Substitutions in a minibinder against a Nocardia DUF2218 protein

The target is a DUF2218 domain-containing protein from Nocardia, and the sequence used may represent a single domain. Its site is a largely helical surface rich in arginine.

Target sequence: MPTLEARIPTDRPARYLRQFRTHAEAMASPRGRRLRAHAGNQHSPNTVQLRVEGTDDRTVAHFDPWGTCTLTATTNTLVIRLDAPDTTALDRLRDLITADLARFARGALTIEWNPIQFRTG

Starting binder, 89 residues: PLVDKMSKEEYEEILDLGYDLINVMFEADSSPPEEIVKAREKFIELGRRIYEKYGFEDKFEKFEKIVKKAVETKDAALIYFALEFFLDS

Predicted structure:
Amino acid sequence: MPTLEARIPTDRPARYLRQFRTHAEAMASPRGRRLRAHAGNQHSPNTVQLRVEGTDDRTVAHFDPWGTCTLTATTNTLVIRLDAPDTTALDRLRDLITADLARFARGALTIEWNPIQFRTG
Amino acid sequence: PLVDKMSKEEYEEILDLGYDLINVMFEADSSPPEEIVKAREKFIELGRRIYEKYGFEDKFEKFEKIVKKAVETKDAALIYFALEFFLDS
């Protein structure tokens, strides 16, 4: 399964996770579907179902059928993992999440996506 | 709806100011009160100008009320509601 990860150094990982969660929950709501299809907010095709779950330090956003975005707040790092069924869906998720975080951070976060190979052990 | 009449630049600009206000509201309540007020007023003023430009002035009062309520109650989700109300006007 194609996977990307970004490990973003920040002194405020929980703050960015809370902001992402608020954003994703808003986009998952009936009102949020009307915010679709403009610059960087690509939640909008009727074929994509957005569902959000998690805790104070971990948020999982499901973009069915594109895949899953998992944010984890650690001590000094915001970790973002993308899982998708194919590279086309993975690229769509990557672009979407990158655009959202660029809006939240206004240049405070540098995002480098790294492929992750699945480990059997 | 207003979003269909707006330019791409106007759409990006209102989103940018909405996210700026949300950002200041999330800064762990460490933001000075004047910084929050400034971000709120920039967002509201841009909304007013765009409504006036496209002939939707009658919608402005409700938009402003939603935004002020969001800040008063510290509820960033209401800024997303204000944006939806604005764009769907």
């Amino acid at each position: 399964m194609p996977t990307l990860e970004a490990r973003i150094p920040t002194d405020r990982p929980a703050r960015y996770l809370r902001q992402f969660r608020t954003h994703a929950e808003a986009m998952a709501s009936p009102r949020g579907r009307r915010l679709r299809a403009h610059a960087g907010n690509q939640h909008s095709p009727n074929t994509v179902q957005l569902r959000v779950e998690g805790t104070d330090d971990r948020t999982v956003a499901h973009f069915d059928p594109w895949g899953t975005c998992t944010l984890t707040a650690t001590t000094n790092t915001l970790v973002i993992r993308l899982d998708a069924p194919d590279t086309t869906a993975l690229d769509r998720l990557r672009d979407l999440i990158t655009a959202d975080l660029a809006r939240f951070a206004r240049g405070a976060l540098t995002i480098e996506w790294n492929p992750i190979q699945f480990r059997t052990g | 709806p207003l979003v269909d009449k707006m330019s791409k630049e106007e759409y990006e600009e209102i989103l940018d100011l909405g996210y700026d206000l949300i950002n200041v509201m999330f800064e762990a309540d460490s933001s000075p009160p004047e910084e929050i007020v400034k971000a709120r007023e920039k967002f509201i003023e841009l909304g007013r100008r765009i409504y006036e430009k496209y002939g939707f002035e009658d919608k402005f009062e409700k938009f402003e009320k939603i935004v002020k309520k969001a800040v008063e109650t510290k509820d960033a989700a209401l800024i997303y509601f204000a944006l939806e109300f604005f764009l769907d006007s």

The binder initially sets helix 1 against target residues including Arg15, Gln19 and Arg103, and helix 4 against His23, Arg31 and Arg34. All structures and outcomes here come from computation, and none has been confirmed by experiment. Each variant is compared with the parent sequence, the best design up to that point.

1. What follows from L83V, in helix 4? Prediction: the ranking is essentially unchanged. Binder Leu83 has no consistent contact with the target, and the smaller valine only grazes target Leu35. The position seems too peripheral for this exchange of hydrophobic side chains to matter. Leu83 stays.

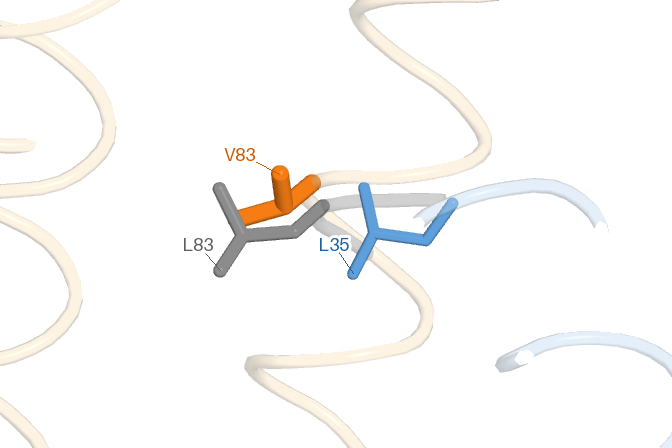
L83V near target Leu35, with the old side chain in gray, the new one in orange and target residues in blue. Dashes in these pictures mark polar contacts in a single prediction; the description keeps to bonds found in a majority of the models.

2. How does E84R, in helix 4, fare? Prediction: it is computed to be highly unfavorable. Binder Glu84 packs against target Arg34 and forms a salt bridge with it. With arginine, the binder cannot be placed reliably, so no new contacts can be read. Repulsion from a positive patch is a likely cause. Glu84 is kept.

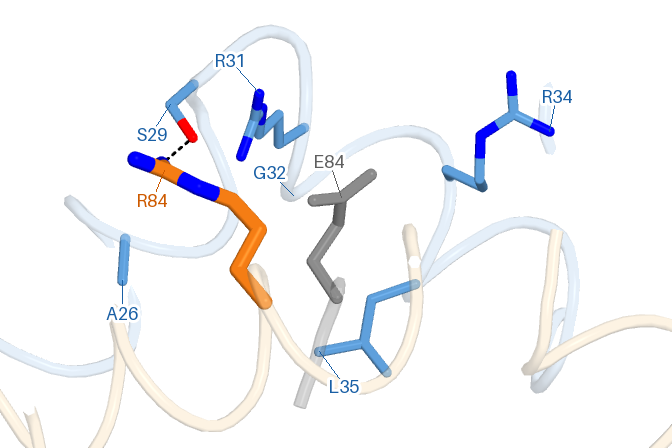
E84R with target Ala26, Arg31, Arg34 and Leu35.

3. What is the effect of E27D, in helix 1? Prediction: the modelled interface improves. Binder Glu27 forms salt bridges with target Arg12 and Arg15, whereas the shorter aspartate holds only Arg15. Binder Asp16 also loses its bridge to target Arg103, and binder Tyr19 its packing against Phe104. These contacts do not explain the gain, though a shorter acid has less flexibility to give up on binding. E27D enters the parent sequence.

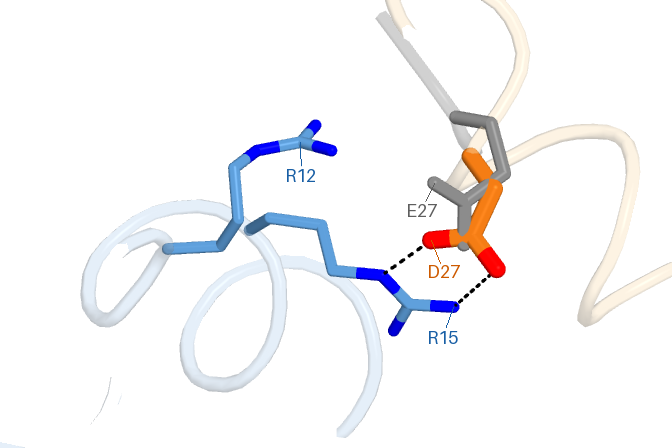
E27D with target Arg12 and Arg15.

4. How does V3I, in the N-terminal loop, compare? Prediction: it ranks lower. Binder Val3 has no lasting contact in this parent, while isoleucine reaches target His38. Binder Tyr19 gains a hydrogen bond to target His23, but binder Phe26 leaves Thr22. The added bulk may shift the binder slightly, at a cost the new contacts do not repay. Val3 remains.

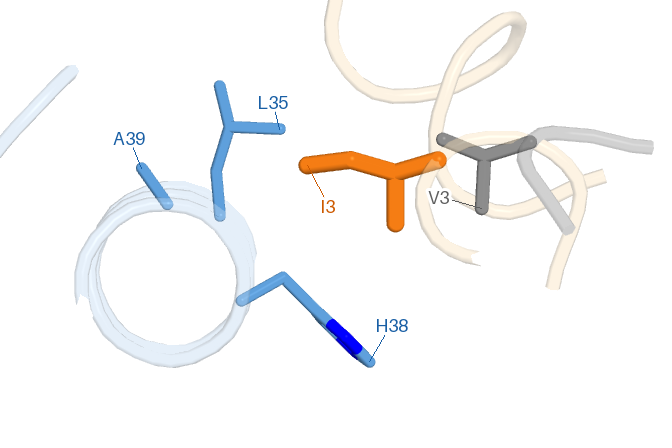
V3I with target Leu35, His38 and Ala39.

5. What does E84F do in helix 4? Prediction: the variant is superior by the score. Binder Glu84 lies against target Arg31 and pairs with Arg34. Phenylalanine gives up that salt bridge but packs against Ala26, Met27, Arg31, Gly32 and Leu35. Binder Asp88 gains a bridge to target Arg31, and binder Asp4 a hydrogen bond to His38. Covering this largely nonpolar patch appears to be worth more than the charge pair. E84F is carried forward.

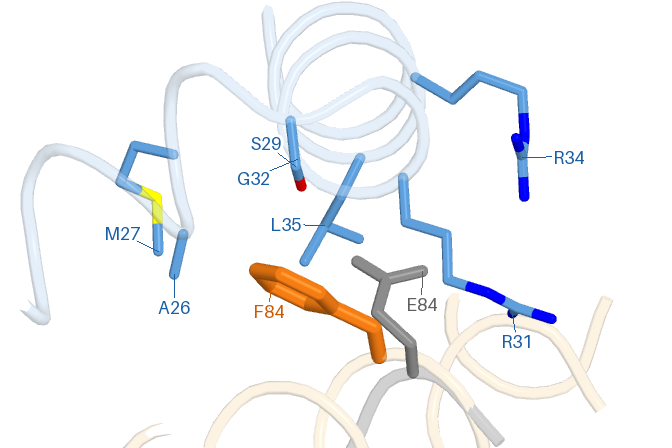
E84F with target Ala26, Met27, Arg31, Gly32, Arg34 and Leu35.

6. What comes of F26W, in helix 1? Prediction: a large loss. Binder Phe26 rests against target Arg15, Arg18, Gln19 and Thr22, with a backbone hydrogen bond to Arg12. Tryptophan keeps the first three contacts but loses Thr22 and the hydrogen bond. Its larger ring system probably cannot settle into the same space. Phe26 is retained.

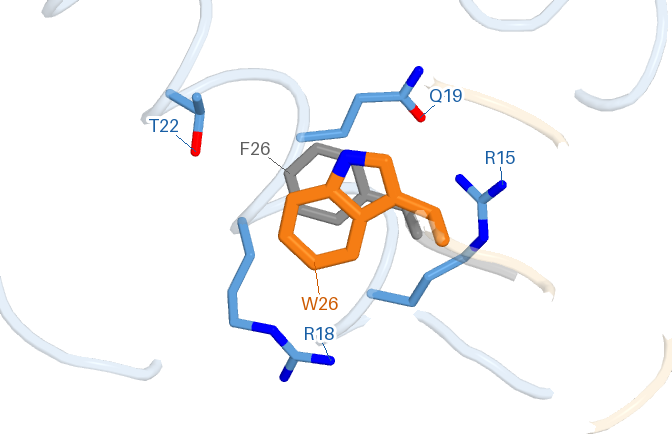
F26W with target Arg15, Arg18, Gln19 and Thr22.

7. How does D27Q/S89Q, in helix 1 and at the C-terminus, perform? Prediction: the modelled interface deteriorates sharply. In this parent, binder Asp27 bridges both target Arg12 and Arg15, while neutral glutamine merely packs against Arg15. Binder position 89 makes no consistent contact with either side chain. The lost charge is the likelier cause, although the substitutions are not tested separately. Neither is adopted.

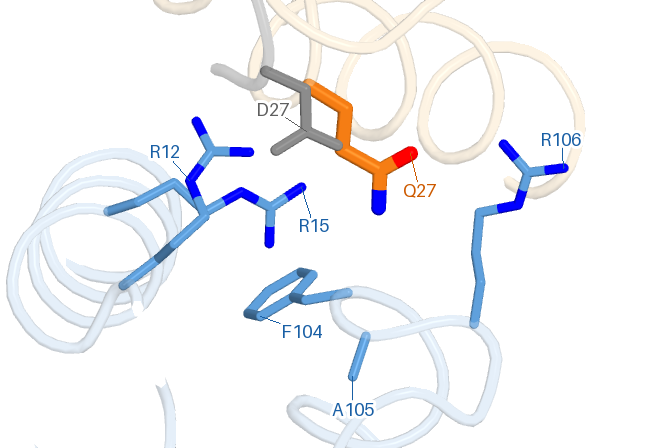
D27Q with target Arg12, Arg15 and Phe104.

8. What is the result of N23D/L87N, in helices 1 and 4? Prediction: the pair ranks far lower. Binder Asn23 hydrogen-bonds to target Arg15, Gln19 and the backbone of Arg103, and lies against Phe104. Binder Leu87 packs against target Leu35. The variant has no trustworthy binding arrangement. Aspartate lacks asparagine's side-chain hydrogen-bond donor, and asparagine is a poor partner for leucine, so either change or both could be responsible. The parent sequence stands.

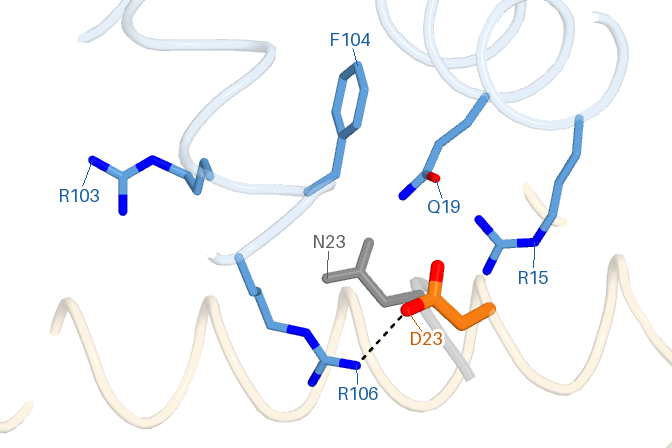
N23D with target Arg15, Gln19, Arg103 and Phe104.

9. How does Y11F/N23T, both in helix 1, turn out? Prediction: a large gain. Binder Tyr11 only brushes target Ala39, whereas phenylalanine packs against Leu35, His38 and Ala39. Binder Thr23 drops asparagine's hydrogen bonds to Arg15 and Arg103, keeps Gln19 and Phe104, and adds packing against Arg106. Binder Leu15 now meets target Leu35 and binder Tyr19 packs and hydrogen-bonds with His43, although binder Phe84 leaves Met27. Removing the hydroxyl may let ring 11 sit closer, but the credit cannot be divided between the substitutions. Both join the parent sequence.

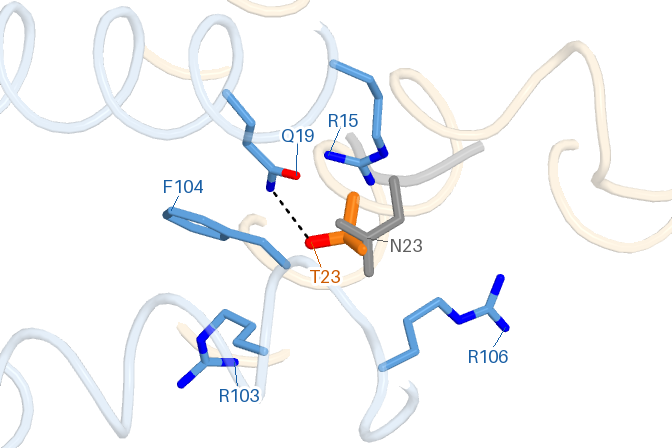
N23T with target Arg15, Gln19, Phe104 and Arg106.

10. What happens with D27I, in helix 1? Prediction: it is computed to be unfavorable. The salt bridges from binder Asp27 to target Arg12 and Arg15 give way to backbone hydrogen bonds with those residues and packing against Arg15, Tyr16 and Gln19. Binder Asp20 gains a bridge to Arg106 and Phe84 regains Met27, while Phe26 loses Thr22. The extra packing apparently cannot replace a negative charge between the arginines. Asp27 stays.

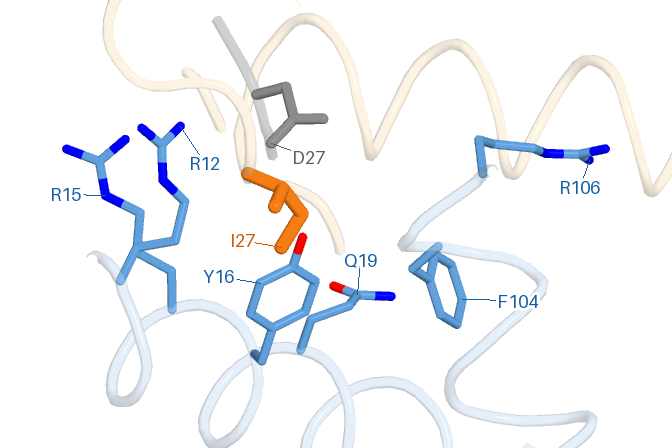
D27I with target Arg12, Arg15, Tyr16 and Gln19.

11. How does F26E, in helix 1, compare? Prediction: the variant is far inferior by the score. Binder Phe26 covers target Arg18, Gln19 and Thr22. Glutamate forms a salt bridge with Arg18 and touches Arg15 and Gln19, but misses Thr22. Binder Val3 gains a backbone hydrogen bond to target His38, while Tyr19 loses His43. Even beside arginines, this position seems to need a phenyl ring more than a complementary charge. Phe26 is kept.

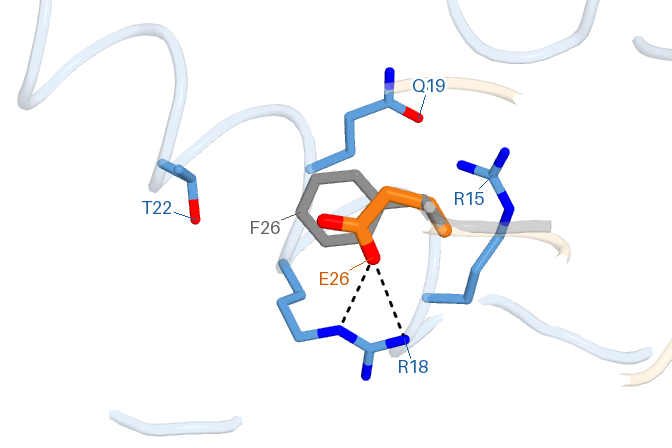
F26E with target Arg15, Arg18, Gln19 and Thr22.

12. What follows from I22M, in helix 1? Prediction: it ranks much lower. Both side chains only skim target Gln19, so the direct contact explains little. Nearby, binder Phe26 trades target Thr22 for Arg15, binder Thr23 leaves Phe104, and binder Tyr19 loses its hydrogen bond to His43. The branched isoleucine may support its neighbors better than flexible methionine does. Ile22 remains.

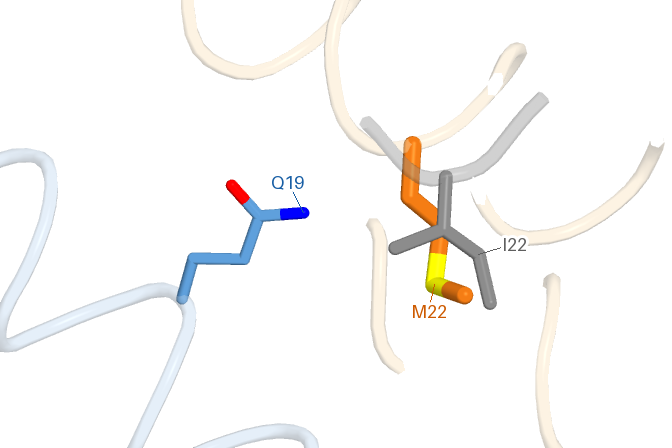
I22M with target Gln19.

13. What is the effect of V3I/K62R, in the N-terminal loop and helix 3? Prediction: the modelled interface deteriorates. Valine and isoleucine at binder position 3 both pack against target His38, and neither side chain at position 62 has a stable target contact. Binder Tyr19 stops packing against target His43. The result agrees with V3I alone on an earlier parent, but a contribution from K62R cannot be excluded. Neither is carried forward.

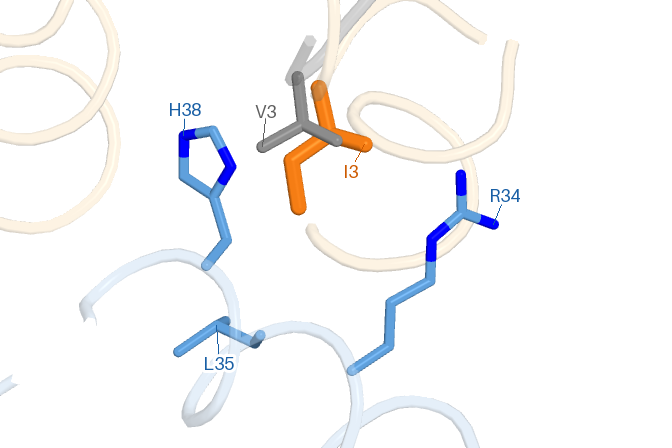
V3I with target Arg34, Leu35 and His38.

14. How does L15V, in helix 1, fare? Prediction: it is computed to be strongly unfavorable. Binder Leu15 packs against target Leu35, which the shorter valine fails to reach. Binder Phe11 also loses Leu35 and His38, and Tyr19 its hydrogen bond to His43, though Phe84 regains Met27. Leucine's length probably helps hold together the hydrophobic cluster around target Leu35. Leu15 is retained.

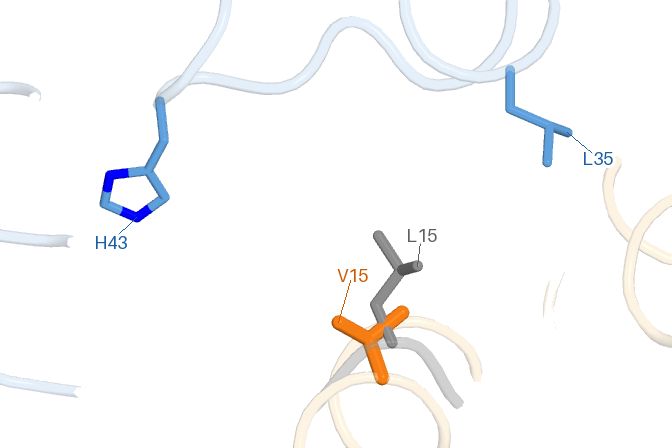
L15V with target Leu35 and His43.

15. What does F26I do in helix 1? Prediction: a steep loss. Isoleucine touches target Arg15 and Gln19 but gives up the phenyl ring's contacts with Arg18 and Thr22. Binder Phe84 picks up target Met27, while Phe11 loses His38, Leu15 loses Leu35, and Tyr19 loses its hydrogen bond to His43. Hydrophobicity alone seems insufficient. Tryptophan, glutamate and isoleucine all miss Thr22, suggesting that phenylalanine's particular shape matters. Phe26 stays.

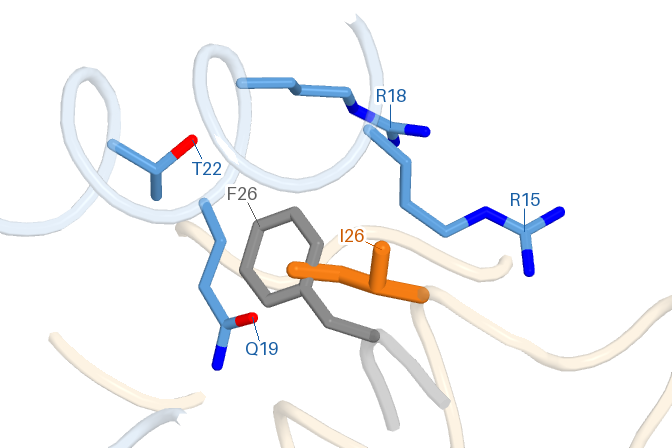
F26I with target Arg15, Arg18, Gln19 and Thr22.

16. What comes of D20V, in helix 1? Prediction: the ranking barely moves. Binder Asp20 bridges target Arg106 in the starting design but has no persistent contact in this parent, and valine makes none either. Its charge appears dispensable here. The parent sequence is unchanged.

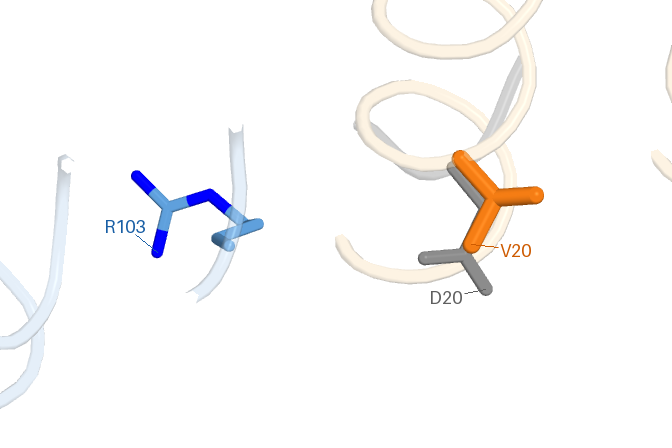
D20V with target Arg103.

The best design overall is variant 9, which carries Y11F/N23T/E27D/E84F. It ranks far above the starting binder, and its interface is predicted with confidence.

Final sequence: PLVDKMSKEEFEEILDLGYDLITVMFDADSSPPEEIVKAREKFIELGRRIYEKYGFEDKFEKFEKIVKKAVETKDAALIYFALFFFLDS

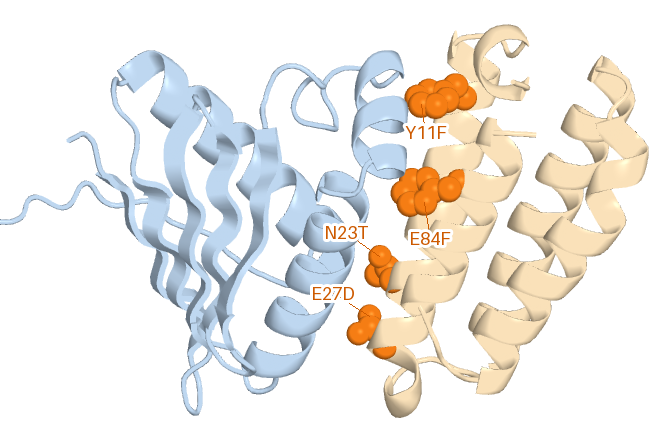
The final complex, with the target in pale blue, the binder in pale orange and side chains that differ from the start as orange spheres.

Against this target, the predictions favor a hydrophobic cluster around its Leu35, supplied by binder Phe11, Leu15, Phe84 and Leu87. Position 15 prefers leucine to the shorter valine, and position 84 prefers an aromatic ring to either charge tried. Binder Tyr19 and Tyr80 add packing and hydrogen bonds at target His43 and His23, respectively, though neither is varied.

At the other end of the site, the predictions favor phenylalanine at binder position 26, against target Arg18, Gln19 and Thr22, and aspartate at 27, paired with Arg12 and Arg15. Binder Thr23 offers a small polar side chain to target Gln19, although its benefit is seen only together with Phe11. Binder Glu35 and Asp88 provide further acidic partners for the target's arginines.

The changes to avoid, by these predictions, are a positive charge at binder position 84, a neutral residue at 27, replacement of Phe26, valine at 15, methionine at 22, isoleucine at 3 and the N23D/L87N pair. Positions 20 and 83 tolerate valine without a computed benefit.